Designing a minibinder for dynein light chain roadblock

How does a small helical protein hold on to a surface that is greasy in the middle and charged around the edge? That is the problem posed by dynein light chain roadblock from Pseudocrenilabrinae, where a helix and several strands present valines and isoleucines alongside arginines, glutamates and amides. A binder has to shield the nonpolar groups from water without leaving buried charges unpaired.

The target sequence: MGEEVEAQMKRIEATKGVIGTLVVDPDGVPIRSTLDQSMTLQYAGQLRQLVVLARSAVRDIDPQNDLSALRVRSKSNEIIVVTENNYLVIGIQKLPEPDVSMGMEKKRLLG

The starting design, a minibinder of 65 residues: SEEEAEEEAKEARKEFKKALKKIEKRAEKKGISVEEAGAEAFEEGELEDLFYYLLILLFYFIILH

Predicted starting complex, target first:
């Protein structure tokens, strides 16, 4: 059982550009992480607050709706947060370097 | 395929909710919060299914988008 979780974390990290994954419980405690402790706490705390605000906005706009995922794109990465029953599953994906278009698109076939 | 990924995500969500129901039943039986029951189950090593399915949801979200 623990082997399956470790295998899945490795599978996610093998996905192009993923540099970190975390799982955060409903109390905001990080319970699985591939990052060091300092970064884990930073991401967990900041993203929990962001999710609270995003969920509130979604519900205020439509009370029958709820937040399911959040994507935050910054200059160097994209943070993906999938929410399920107040658990947060967080992936951090480094943005791909700009590809020089040649019309042959060899690298774009990956994606 | 995208269809296969969406179906696997649907199955993972279903299995996650089953695992979560076990935690809710523990909370009800012991008269504690769901969060406390989850922490107890985690310390006892009984939540690996829950983590596994959450990670599957993240994985399929990443590859679909």

Every structure and outcome here is computed, so treat each as a plausible estimate that no experiment has checked.

The binder lays its third helix across the site, while its first helix meets the target's Glu84, Asn85 and Tyr87. Each step compares a variant with the working design, meaning the best one so far. Changes always refer to the binder.

Step 1. What is the effect of R13K+L55A on binding? Prediction: none. The binder's Lys13 still touches the target's Glu84 but lacks the arginine's salt bridge. In the third helix, Ala55 hardly reaches the target's Gln8, Met9 and Ile12, which leucine covered. New contacts elsewhere, with the target's Val23 and Thr15, may compensate. The starting sequence remains the working design.

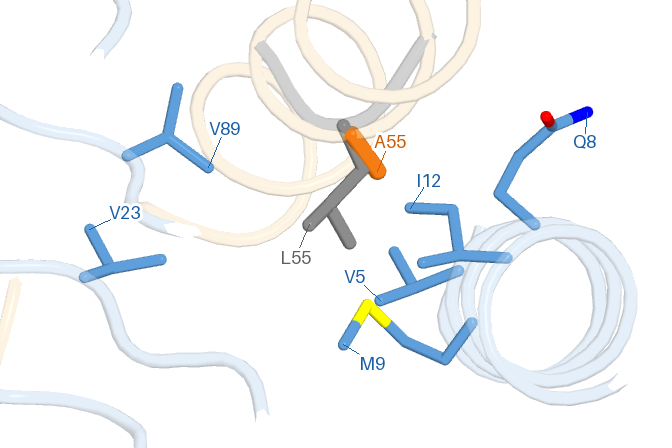
L55A beside the target's Gln8, Met9 and Ile12, with the old side chain in gray, the new one in orange and target residues in blue. These views use one predicted model apiece and draw its polar contacts as dashes; the text follows the consensus of the predictions, so the two can differ.

Step 2. Does R13F+L57E+F59N gain or lose affinity against the working design? Prediction: it loses affinity. The binder's Arg13 and Leu57 normally meet the target's Glu84, and its Phe59 lies against the target's Arg11 and Ile12. The variant cannot be placed reliably, but removing a positive partner for Glu84 while putting an acid beside it plausibly hurts, as may losing the aromatic ring.

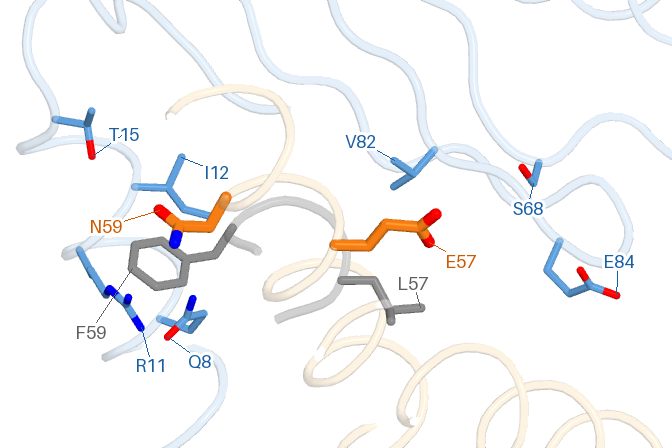
F59N and L57E, with target residues including Arg11, Ile12, Val82 and Glu84.

Step 3. Would you expect R13N+E48K to raise or lower binding? Prediction: lower it, most likely. Both original residues form salt bridges, the binder's Arg13 with the target's Glu84 and the binder's Glu48 with the target's Arg32. Asparagine removes one charge and lysine reverses the other. No dependable arrangement emerges, and either loss could be responsible.

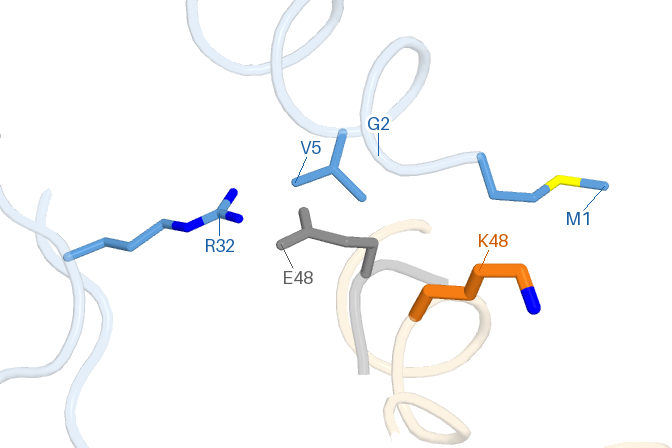
E48K with the target's Met1, Gly2, Val5 and Arg32.

Step 4. After L54Q+F61V, does binding go down? Prediction: yes, it goes down. These third-helix positions face the target's strands, Leu54 against its Tyr87 and Val89, and Phe61 against its Ala69, Arg71, Ile80 and Val82. Glutamine is polar and valine is much smaller than phenylalanine, so nonpolar coverage probably suffers, although the variant's own contacts are uncertain.

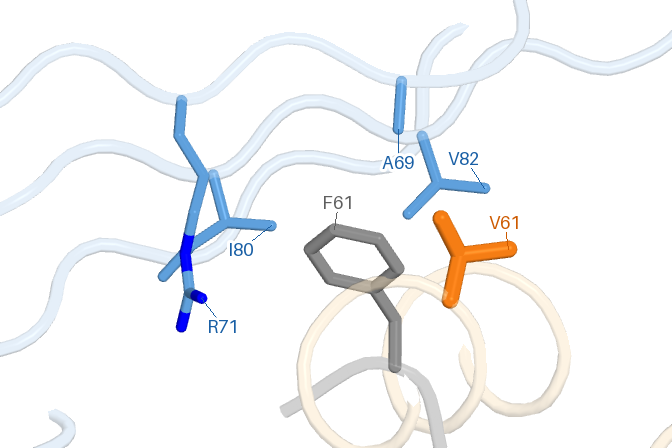
F61V laid onto the earlier design's pose, near the target's Ala69, Arg71, Ile80 and Val82.

Step 5. Is K17E+F59E+H65N an upgrade? Prediction: no, more of a sidegrade. Binder position 17 trades a salt bridge with the target's Glu84 for a like charge beside it. Meanwhile the binder's Glu59 keeps the packing against the target's Arg11 and Ile12, adding a salt bridge to that arginine and a hydrogen bond to the target's Gln8. The binder's last residue moves its hydrogen bond from the target's Arg71 to Glu78. Gains and losses may cancel, and nothing is carried forward.

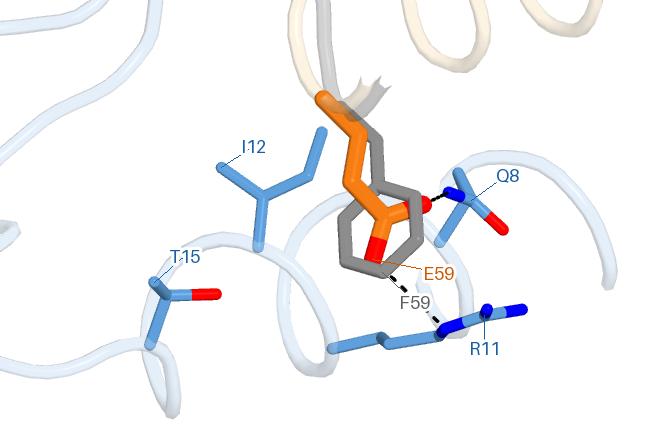
F59E with the target's Gln8, Arg11, Ile12 and Thr15.

Step 6. How does E48D+L54F+I62A change affinity? Prediction: it probably lowers it. With no trustworthy model of this complex, we reason from the working design. Aspartate keeps the charge at binder position 48 but may fall short of the target's Arg32, and phenylalanine at 54 may crowd the target's Tyr87 and Val89. The binder's Ile62 only grazes the target, though trimming it could also contribute.

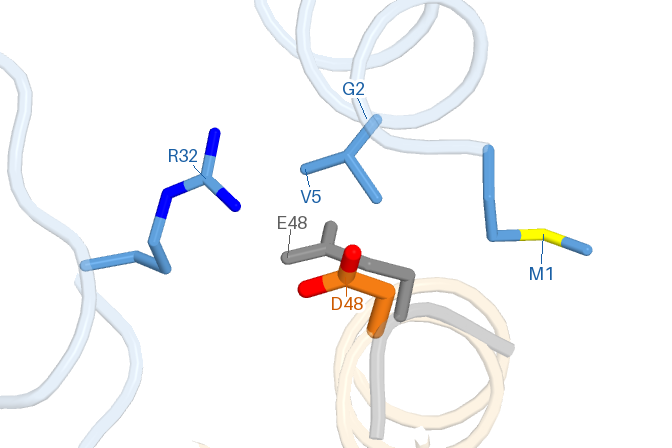
E48D overlaid on the earlier design's pose, with the target's Met1, Val5 and Arg32.

Step 7. What verdict describes the effect of L55I+F61K on binding? Prediction: decline. The binder's Leu55 rests on the target's helix and its Phe61 on the strands, and the variant settles into no convincing position. Lysine would bring a positive charge toward the target's Arg71 and nonpolar Ile80 and Val82, a likely mismatch. Isoleucine, which branches close to the backbone, may also suit the binder's helix less well.

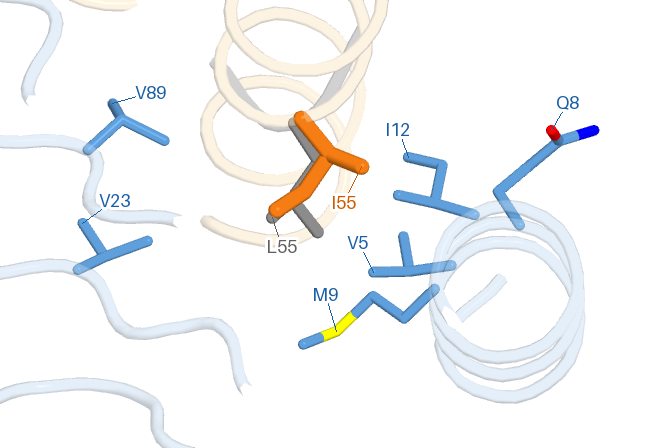
L55I among target residues including Gln8, Met9 and Ile12.

Step 8. Is affinity gained or lost with F51Y+L58I? Prediction: it is lost. The binder's Phe51 fits against the target's Val5, Ile31 and Arg32, while its Leu58 nestles among the target's Ile12, Ile80, Val89, Ile90 and Gly91. The new geometry is unresolved, but the result suggests that at least one of these spots has little tolerance for an added hydroxyl or a shifted branch.

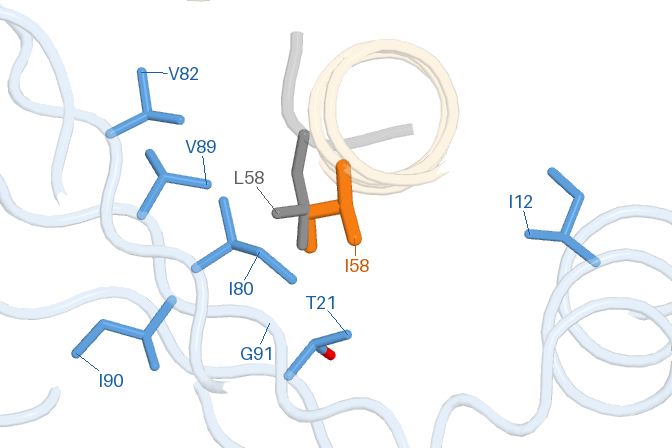
L58I with target residues including Ile12, Ile80, Val89 and Gly91.

Step 9. Should R13K+L54K raise or lower binding? Prediction: lower it, most likely. Lysine at binder position 13, near the target's Glu84, is tolerated in step 1, so suspicion falls on position 54. There, leucine covers the target's Tyr87 and Val89, and a lysine would presumably have to shed water to take its place. The modelled complex is too uncertain to confirm this.

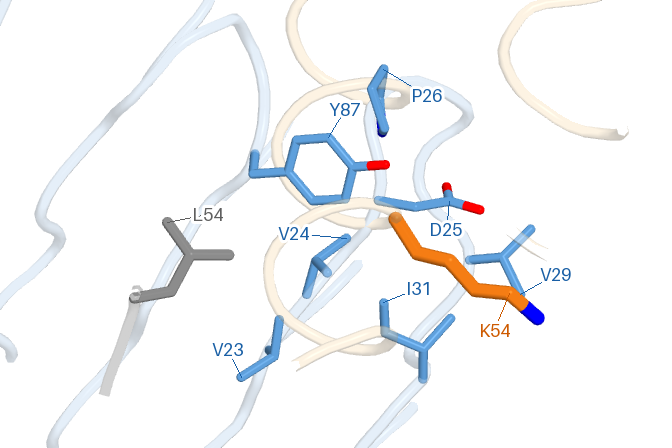
L54K laid onto the earlier design's pose, with target residues including Val23, Pro26, Ile31 and Tyr87.

Step 10. Does binding drop after R13K+F51D? Prediction: yes, it drops. The previously tolerated lysine now comes with a short acid in place of the binder's Phe51, and no clear binding mode results. Although the target's Arg32 is nearby, aspartate probably cannot make up for a ring that also covers the target's Val5 and Ile31.

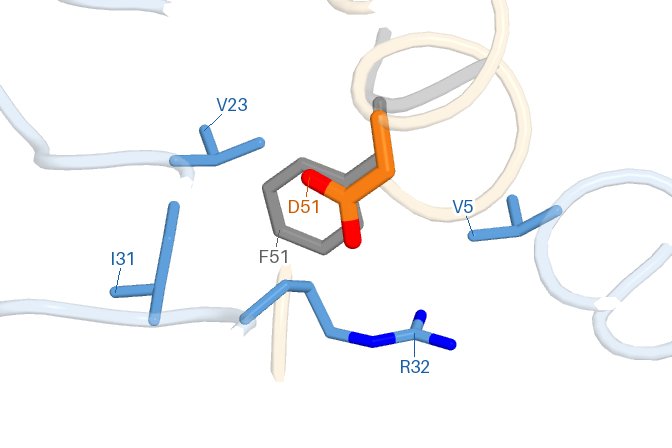
F51D superimposed on the earlier design's pose, beside the target's Val5, Val23, Ile31 and Arg32.

Step 11. Does K17E+F59R count as an upgrade? Prediction: no, a sidegrade. The binder's Glu17 again sits near the target's Glu84 without the lysine's salt bridge. Its Arg59, like the phenylalanine before it, leans on the target's Arg11 and Ile12, despite the like charge. Taken with step 5, this suggests that position 59 accepts either charge while its carbon chain supplies packing. The working design stays the same.

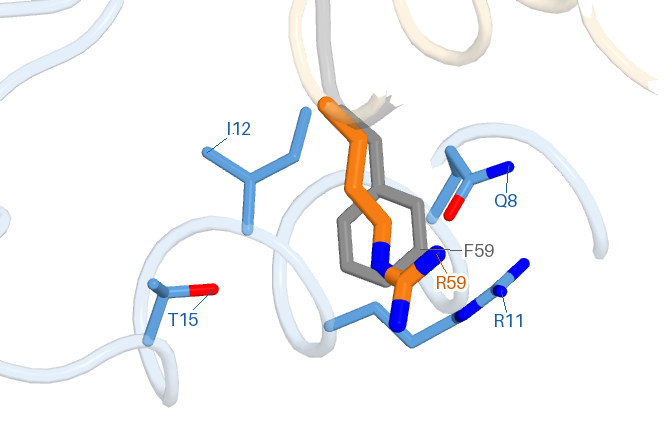
F59R with the target's Gln8, Arg11, Ile12 and Thr15.

Step 12. What does R13Y+I23Y+H65W do to affinity? Prediction: it probably lowers it. In the working design, Arg13 pairs with the target's Glu84, Ile23 just brushes the target's Tyr87, and His65 makes a backbone hydrogen bond with the target's Arg71. The aromatic replacements remove a charge and add bulk, but without a credible placement the contacts cannot tell us which matters.

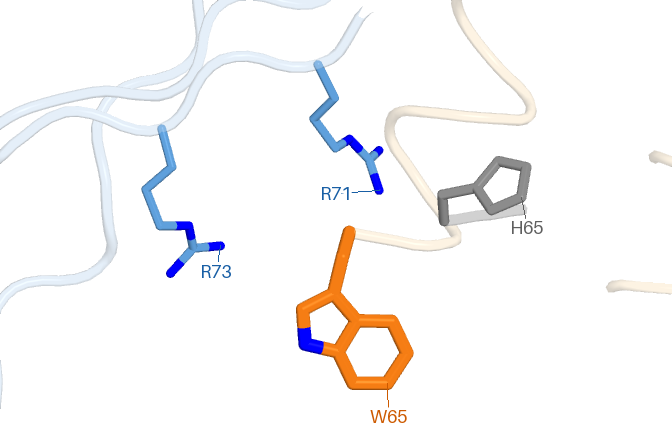
H65W near the target's Arg71 and Arg73.

Step 13. What follows for binding from I23F+E48S? Prediction: decline. Serine cannot reproduce the salt bridge between the binder's Glu48 and the target's Arg32, and it offers less surface to the target's Met1, Gly2 and Val5. That is one possible cause, though the variant's position is in doubt. Phenylalanine at binder position 23, on the fringe of the interface, could instead disturb the binder's own packing.

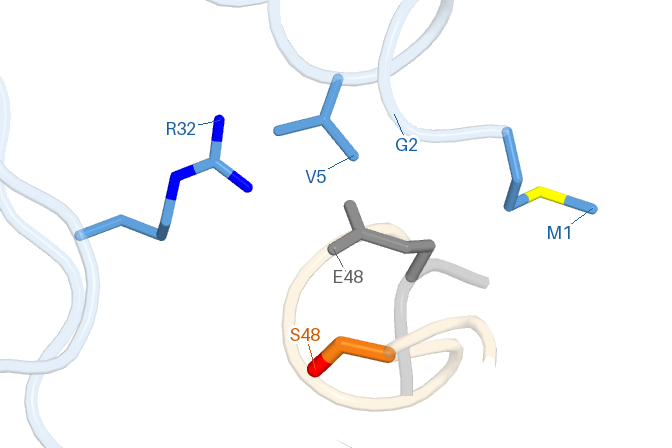
E48S placed on the earlier design's pose, with the target's Met1, Gly2, Val5 and Arg32.

Step 14. Does K17Q+L20V gain or lose affinity? Prediction: it gains affinity, by a large margin. In the binder's first helix, Gln17 gives up the salt bridge to the target's Glu84 but keeps the hydrogen bond to its Asn85, which Val20 touches just as leucine did. Elsewhere, the binder's Phe51, Leu54 and Phe61 pick up interactions with the target's Val23, Glu84 and Arg71, respectively. The pair may help the third helix settle, but some of those interactions also appear in neutral variants, so they hardly explain the size of the gain. Both changes enter the working design.

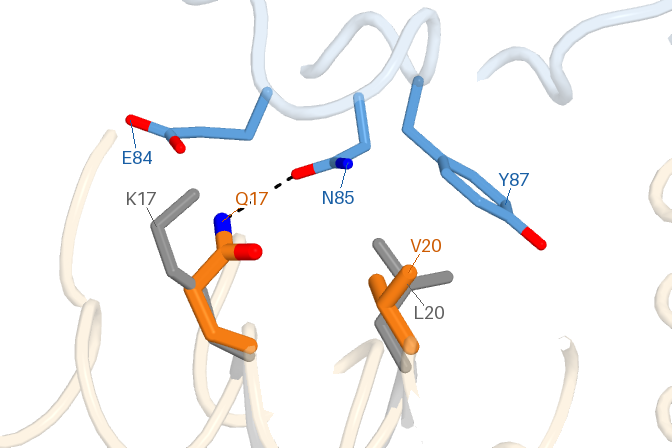
K17Q and L20V with the target's Glu84, Asn85 and Tyr87.

Step 15. Would E35K+L57K+F59I raise or lower binding relative to this working design? Prediction: lower it, most likely. The binder's Lys35, in the second helix, still touches the target's Asp27. Where leucine simply rested on the target's Glu84, Lys57 forms a salt bridge with it and reaches the target's Val82 and Thr83 backbone. The binder's Ile59 adds the target's Gln8 to its neighbours. However, the binder's Glu8 loses a salt bridge to the target's Arg11, and its Val20 leaves the target's Asn85. Local gains apparently come at a cost elsewhere.

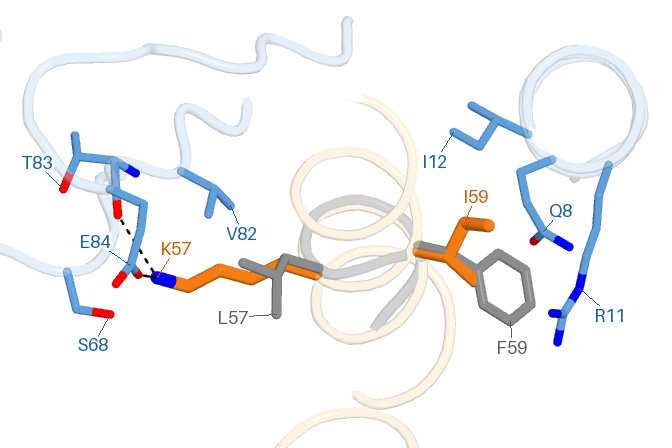
F59I and L57K, with target residues including Gln8, Arg11, Val82, Thr83 and Glu84.

Step 16. After E8Q+I23T+F61I, does binding fall? Prediction: yes, steeply. Glutamine removes the charge that pairs binder position 8 with the target's Arg11, and isoleucine replaces the ring lying on the target's Ala69 and Val82. Threonine at binder position 23, which scarcely meets the target, might weaken the first helix. The variant finds no reliable fit, and any of these could contribute.

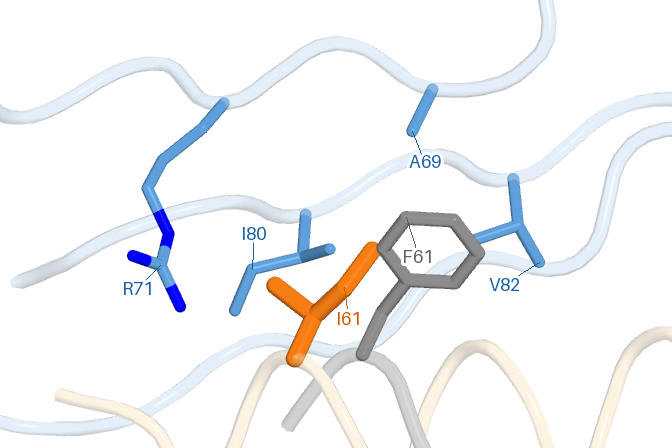
F61I with the target's Ala69, Arg71, Ile80 and Val82.

Step 17. Is V20F+D49E+L55F an upgrade? Prediction: yes, a large one. The binder's Phe55 leaves the target's Gln8, keeps its Met9 and Ile12, and extends to its Val5, Val23, Arg32 and Val89, spanning helix and strands. The binder's Phe20 retains the target's Asn85 and adds its Tyr87, while Glu49 touches the target's Met1 as aspartate did. Fuller nonpolar packing by the rings is a likely explanation, though no change is tested alone. All three join the working design.

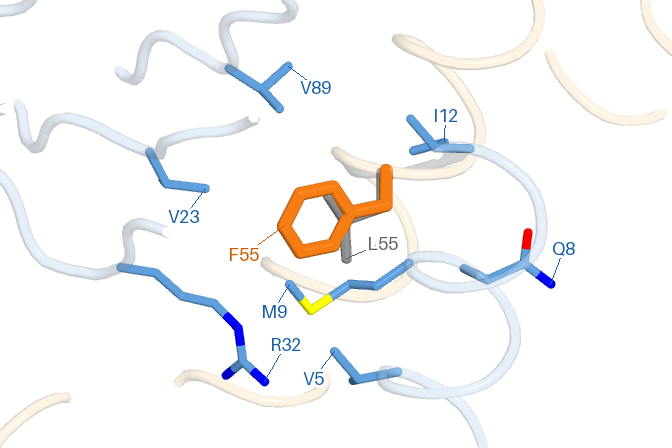
L55F among target residues including Val5, Met9, Ile12, Val23, Arg32 and Val89.

Step 18. How does F16I+E48K change affinity? Prediction: it probably lowers it greatly. The binder's Ile16 keeps the target's Glu84 but loses its Asn85, to which the binder's Gln17 also stops hydrogen bonding. The binder's Lys48 still touches the target's Met1, but the salt bridge to the target's Arg32 is gone. Two separate polar attachments seem to loosen together, and neither change is kept.

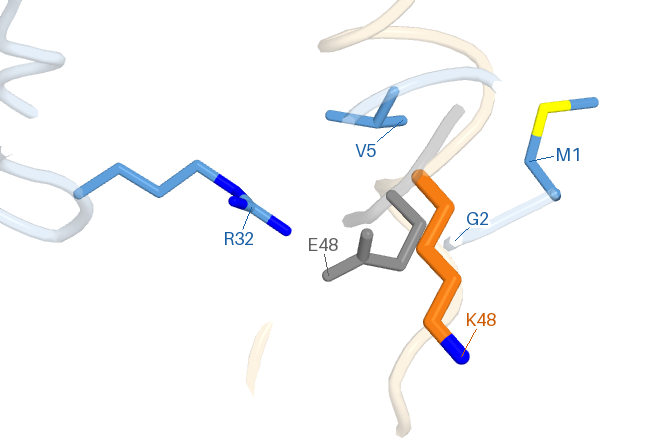
E48K beside the target's Met1, Gly2, Val5 and Arg32.

The best design overall comes from step 17 and differs from the start by K17Q+L20F+D49E+L55F. It is predicted to bind far better than the start, with a confidently modelled interface.

Its sequence: SEEEAEEEAKEARKEFQKAFKKIEKRAEKKGISVEEAGAEAFEEGELEELFYYLFILLFYFIILH

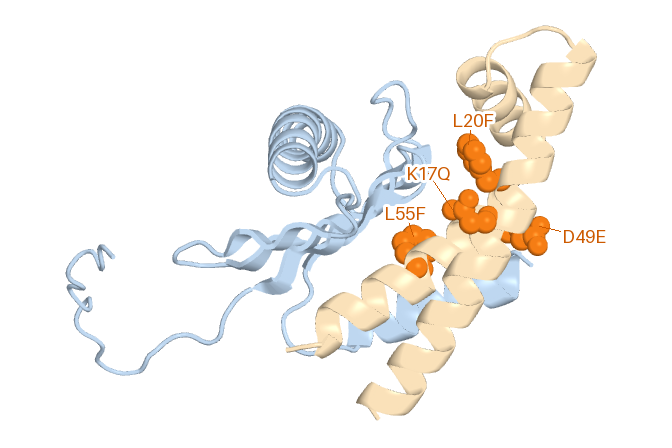
The whole final complex, with the target in pale blue, the binder in pale orange and the side chains that differ from the start as orange spheres.

So what does this target want? The predictions favor a nonpolar face on the binder's third helix, built from Phe51, Leu54, Phe55, Leu58 and Phe61. Position 55 appears to have room for a ring between the target's helix and strands. Every variant that alters one of the other four fares worse, even when the replacement is nonpolar, so shape probably matters alongside greasiness.

Around that face, the predictions favor glutamate at binder position 48 for the target's Arg32, and the binder's Phe16, neutral Gln17 and Phe20 against the target's Glu84, Asn85 and Tyr87. The best design also retains Leu57 and the salt bridges from its Glu8 and Arg13 to the target's Arg11 and Glu84. Binder position 59 looks more permissive, accepting phenylalanine, glutamate or arginine.

Because the changes come in groups, each preference is an inference. Taken together, the predictions argue against putting polar or charged groups into the central nonpolar face, shrinking the binder's Phe61, or shortening, neutralizing or reversing its Glu48. They also caution against judging a new salt bridge without checking what the rest of the interface gives up.